Biochemist: The target is a HotDog ACOT-type domain-containing protein from Actinokineospora: MFGSGRGTLLLELVDDVAWATAARHANGHAVTVTVEHMIFKNPTWAGDVVTAFAQVEGTGRTSMDIGVYVTAQRGASERVPVAEAHLVFVAVDSEGNPRTVPGVYPETEAEYAAARAVEIRREHRKTLRGALEQAR

The starting binder is a nanobody: QVQLQESGGGLVQAGGSLRLSCAASGYSISGYGMGWYRQAPGKEREFVAAISRRDFPVYADSVKGRFTISRDNAKNTVYLQMNSLKPEDTAVYYCAAHRLSIFGPDYWGQGTQVTVSS

Where do they meet?

Structural biologist: Every structure and outcome here is a computed prediction, with no assay behind it. Numbering runs sequentially along each chain. The binder's CDR2 loop lies against a helix bearing target Glu12, Asp16, Trp19, Ala20 and Arg24. CDR3 meets target His29, while framework residues touch the target's loops at Asn27, Gly28 and Ser94.

Biochemist: Which way does affinity move with threonine in place of the binder's Gly104?

Structural biologist: Downward, by prediction. This CDR3 glycine only grazes target His29, and the mutant cannot be placed reliably. The loop may need glycine's flexibility at this stage. The starting design remains the incumbent, our best so far.

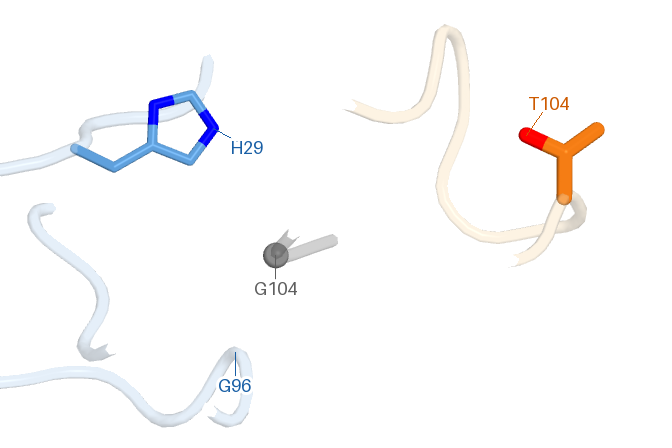
Threonine (orange) in place of Gly104 (gray), laid onto the earlier pose, with target His29 and Gly96 in blue. These views use one predicted model apiece and draw its polar contacts as dashes; only those that persist from model to model count as bonds in the text.

Biochemist: Is lysine in place of Val58 likely to make the binder stickier?

Structural biologist: No, it is predicted to be far less sticky. This CDR2 valine rests against target Trp19, Ala20, Ala23 and Arg24, whereas the mutant finds no convincing position. A long, positive side chain probably suits neither that largely nonpolar patch nor its arginine.

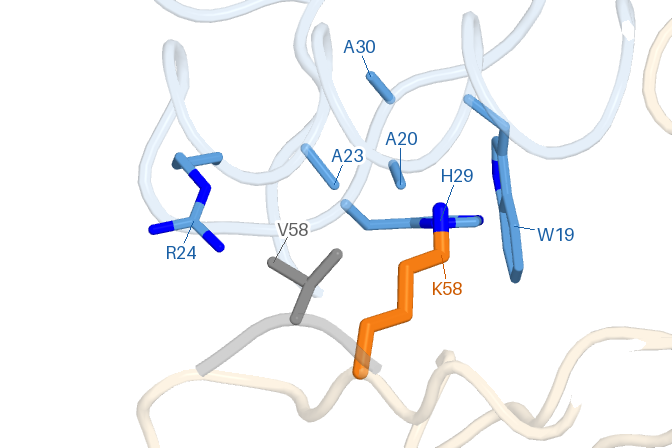
Lysine in place of Val58, with target Trp19, Ala20, Ala23 and Arg24.

Biochemist: Does tryptophan in place of Ile51 hold the target more firmly than the incumbent does?

Structural biologist: No, less firmly in the model. Ile51, in CDR2, just brushes target Trp19, and the mutant's placement is uncertain. The bulky ring might disturb the loop, but the contacts don't settle it.

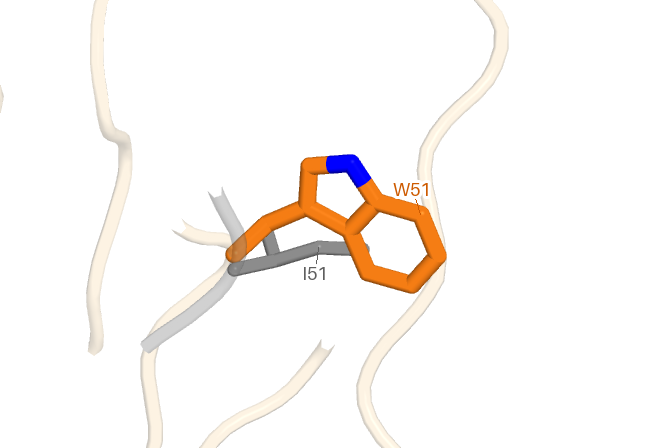
Tryptophan in place of Ile51, laid onto the earlier pose, with no target residue close enough to draw.

Biochemist: Where does affinity go with phenylalanine in place of Pro105?

Structural biologist: Upward, as computed, making this the incumbent. The CDR3 proline skims target His29, and phenylalanine has no lasting contact, so the benefit may be indirect. Binder Ser52 and Arg53 gain hydrogen bonds to target Asp16, and binder Tyr37 meets target Gly28, although binder Phe56 leaves target Leu13 and Asp16.

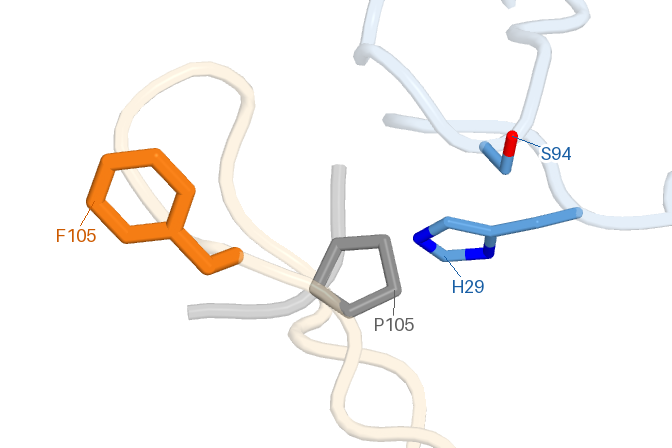
Phenylalanine in place of Pro105, with target His29 and Ser94.

Biochemist: Should phenylalanine in place of Tyr59 make it stickier?

Structural biologist: No, predicted binding is about unchanged, so the incumbent stays. This CDR2 position loses only a glancing touch on target Arg24. Elsewhere, binder Arg99 gains contact with target Val31 while binder Leu100 loses target Trp19.

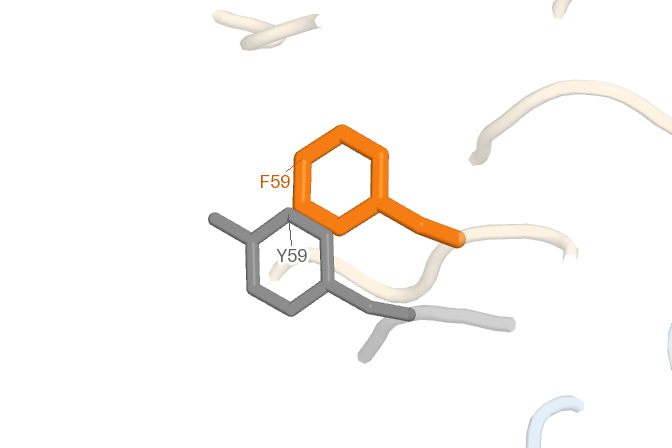
Phenylalanine in place of Tyr59, with no target residue near enough to show.

Biochemist: Is the grip firmer with phenylalanine in place of Met34, valine in place of Ala50, lysine in place of Arg54 and tyrosine in place of Val58?

Structural biologist: No, the modelled grip is far weaker, with no dependable arrangement. In the incumbent, CDR1's Met34 grazes target Trp19 and CDR2's Ala50 sits against it. Binder Arg54 meets target Leu13 and Asp16, and binder Val58 meets target Ala20 and Arg24. Enlarging positions 50 and 58 may crowd the helix, but no single edit can be blamed.

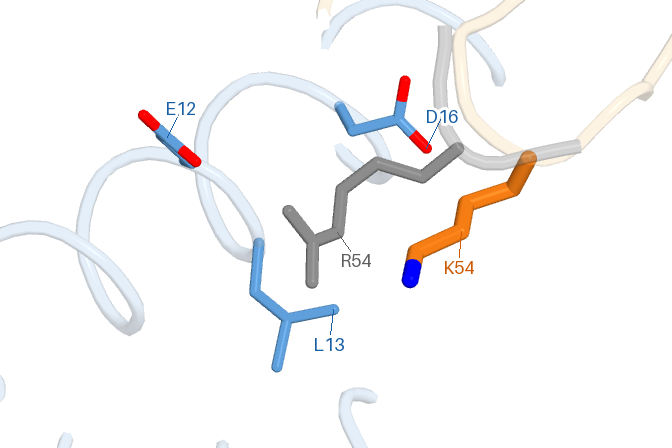
Lysine in place of Arg54, with target Glu12, Leu13 and Asp16.

Biochemist: How does affinity move with phenylalanine in place of Ser52, histidine in place of Arg54, phenylalanine in place of Tyr59 and arginine in place of His98?

Structural biologist: Sharply downward in the prediction, and the binder shifts. Position 52 trades its hydrogen bond to target Asp16 for packing, and position 54 leaves that aspartate, scarcely reaching target Leu9. Binder Arg98 forms salt bridges with target Asp15 and Asp16, but contacts with target Asn27 and His29 are lost. The new charge pairs apparently cannot offset the combined disruption.

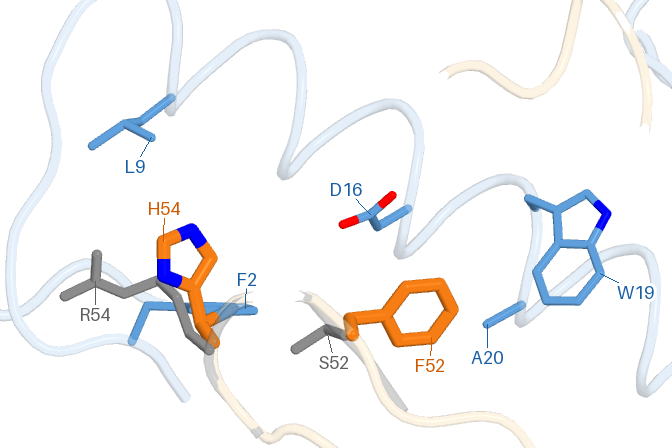
Phenylalanine in place of Ser52 and histidine in place of Arg54, with the old binder laid onto the new pose beside target Leu9, Asp16, Trp19 and Ala20.

Biochemist: Would aspartate in place of Tyr59 give a stickier binder?

Structural biologist: No, it is expected to bind much the same, and isn't kept. Either residue only brushes target Arg24, so the negative charge finds no salt bridge. Binder Leu100 adds a backbone hydrogen bond to target Thr32, without evident benefit.

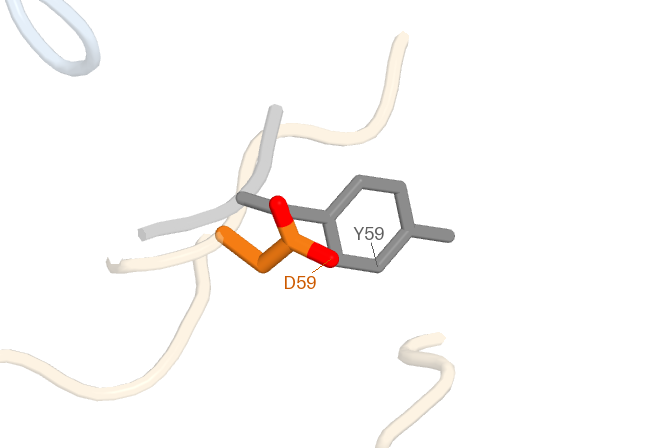
Aspartate in place of Tyr59, with no target residue within drawing range.

Biochemist: Does tryptophan in place of His98 leave the target more firmly bound?

Structural biologist: Yes, more firmly by prediction, and this mutant becomes the incumbent. Both CDR3 side chains contact target Trp19 and His29, but the broader ring plausibly covers those aromatics better. The binder shifts, bringing its Tyr37 and Arg45 against target Ser94. Its Arg54 gains a salt bridge to target Asp16, while its Ser52 and Arg53 lose their hydrogen bonds there.

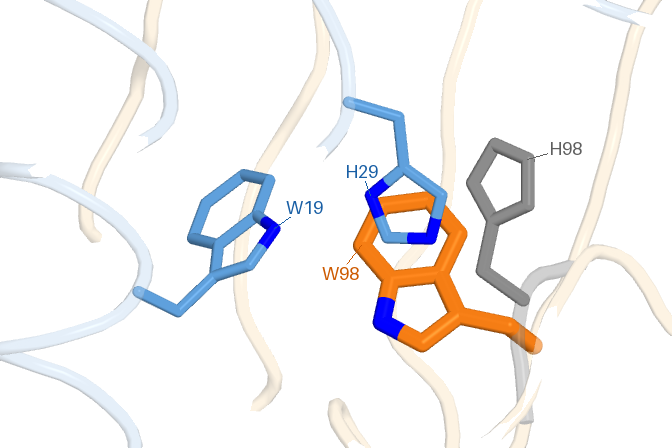
Tryptophan in place of His98, with the old binder laid onto the new pose beside target Trp19 and His29.

Biochemist: Which direction does affinity take with threonine in place of Ser52?

Structural biologist: Steeply downward, as modelled. Both residues lie against target Asp16 and Trp19, so the contacts don't explain it. Perhaps there is too little room for an extra methyl group.

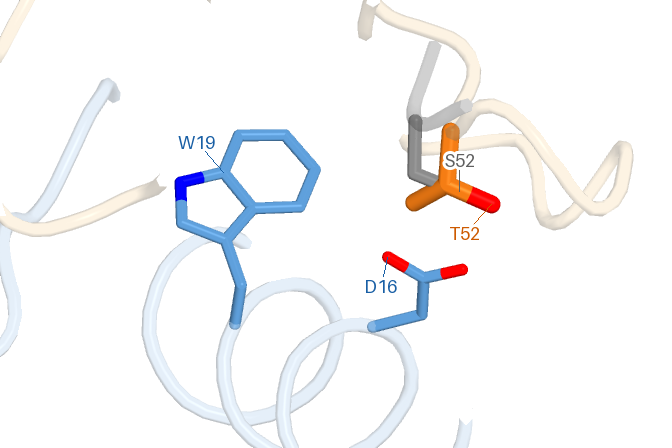
Threonine in place of Ser52, with target Asp16 and Trp19.

Biochemist: Is the binder likely to be stickier with leucine in place of Phe56?

Structural biologist: Yes, it is predicted to be stickier, and the edit is kept. This CDR2 position retains target Asp16 and Val17 while exchanging target Leu13 for Ala20. A smaller hydrophobic side chain may nestle better against the helix.

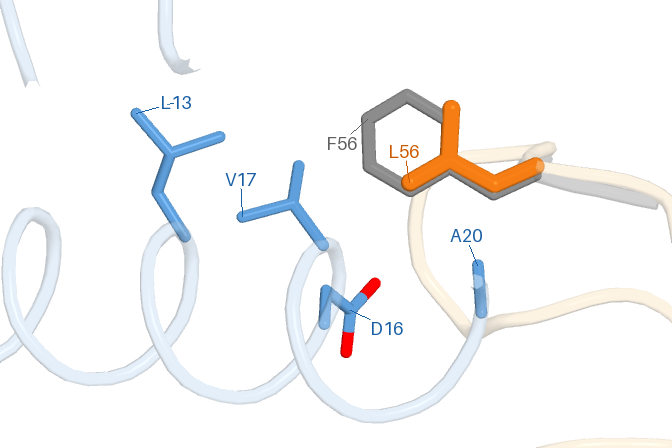
Leucine in place of Phe56, with target Leu13, Asp16, Val17 and Ala20.

Biochemist: Is the hold firmer with glycine in place of Asp55, glutamine in place of Tyr59, glutamine in place of Ile102 and arginine in place of Gly104?

Structural biologist: Yes, the computed hold is firmer, and all four enter the incumbent. Binder Gly55 and Gln59 make no persistent contact, and Gln102 only skims target Val31. Position 104 gives up a backbone hydrogen bond to target His29 and brushes target Glu95 and Gly96.

The gains appear elsewhere: binder Phe103 settles against target Val33 and Val90, and binder Asp61 against target Asn27, though binder Arg53 and Arg54 lose polar links to target Asp16. Better hydrophobic burial may be responsible, but no edit can be credited alone.

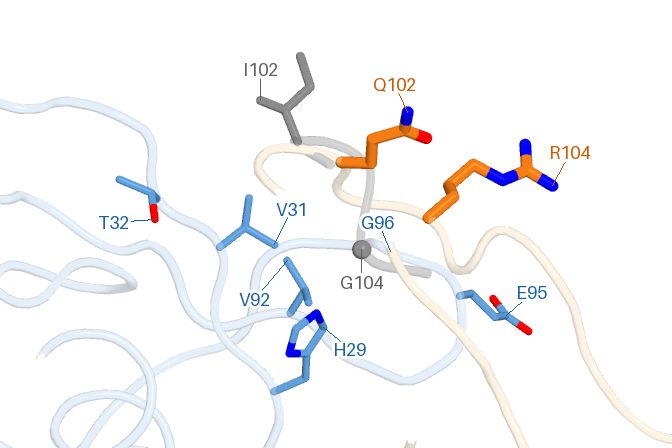
Arginine in place of Gly104 and glutamine in place of Ile102, with target His29, Val31, Thr32, Glu95 and Gly96.

Biochemist: Which way does valine in place of Ser52 send affinity?

Structural biologist: Downward, by prediction. The incumbent's serine again hydrogen-bonds to target Asp16. Valine touches target Asp16 and Trp19 but has no hydroxyl, and its branching may crowd them as threonine's might. A restored salt bridge from binder Arg53 to target Asp16 doesn't compensate.

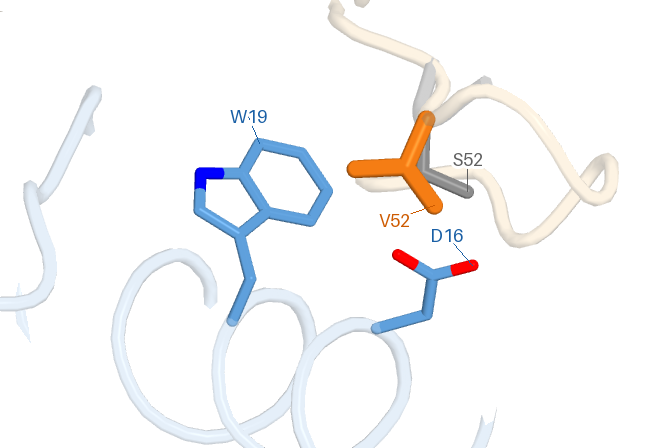
Valine in place of Ser52, with target Asp16 and Trp19.

Biochemist: Would leucine in place of Arg54 make it stickier?

Structural biologist: No, modelled binding stays about level, and the incumbent stands. Leucine loses the salt bridge to target Glu12 but still lies against target Glu12 and Asp16, adding target Leu13 and a backbone hydrogen bond to the aspartate. Those changes may cancel out.

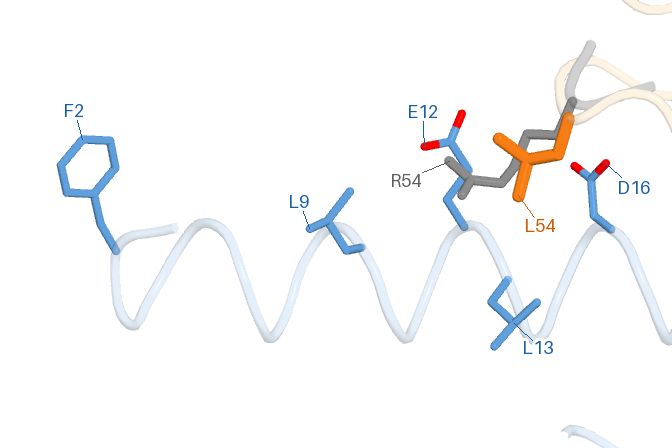
Leucine in place of Arg54, with target Leu9, Glu12, Leu13 and Asp16.

Biochemist: Is the target held more firmly with valine in place of Ala50, tyrosine in place of Ser52, serine in place of Arg54 and histidine in place of Phe105?

Structural biologist: No, far less firmly in the prediction. Binder Val50 still meets target Trp19, while binder Tyr52 and Ser54 hydrogen-bond to target Asp15 and Asp16, respectively. However, the salt bridge to target Glu12 disappears, position 105 loses target Ser94, and binder Leu56 loses target Val17. Bulk at 52 is a plausible cause, though it isn't isolated here.

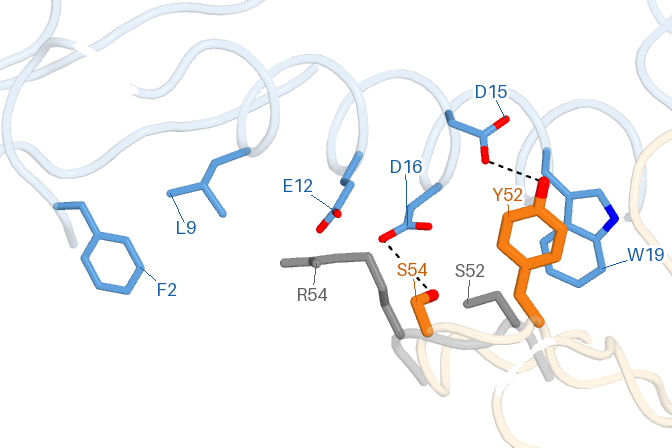
Tyrosine in place of Ser52 and serine in place of Arg54, with target Glu12, Asp15, Asp16 and Trp19.

Biochemist: Which design comes out best overall?

Structural biologist: The one carrying Gly55, Leu56, Gln59, Trp98, Gln102, Arg104 and Phe105. It has a confidently modelled interface and is predicted to bind far better than the start: QVQLQESGGGLVQAGGSLRLSCAASGYSISGYGMGWYRQAPGKEREFVAAISRRGLPVQADSVKGRFTISRDNAKNTVYLQMNSLKPEDTAVYYCAAWRLSQFRFDYWGQGTQVTVSS

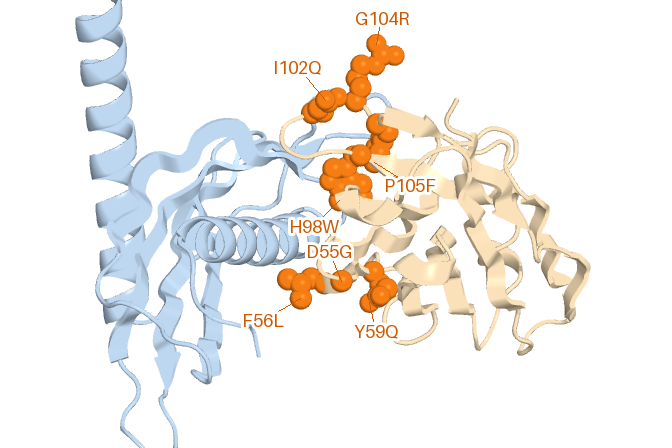
The whole final complex, with the target pale blue, the binder pale orange and side chains that differ from the start as orange spheres.

Biochemist: So what does this target want from a binder?

Structural biologist: The predictions favor compact CDR2 side chains along the target's helix: serine at 52 beside target Asp16 and Trp19, leucine at 56 against target Val17 and Ala20, and valine at 58 on the adjoining nonpolar patch. In CDR3 they favor aromatics: Trp98 against target Trp19 and His29, and Phe105, which ends up against target His29 and Ser94. Binder Phe103 covers the valines of the target's strands, and the framework holds its loops, though no edit probes those residues directly.

Binder position 59 is tolerant, and 54 accepts arginine or leucine. The predictions argue against branched or bulky residues at 52, lysine at 58 and tryptophan at 51. Position 104 is less clear: threonine alone fares worse, yet arginine belongs to a favorable combination.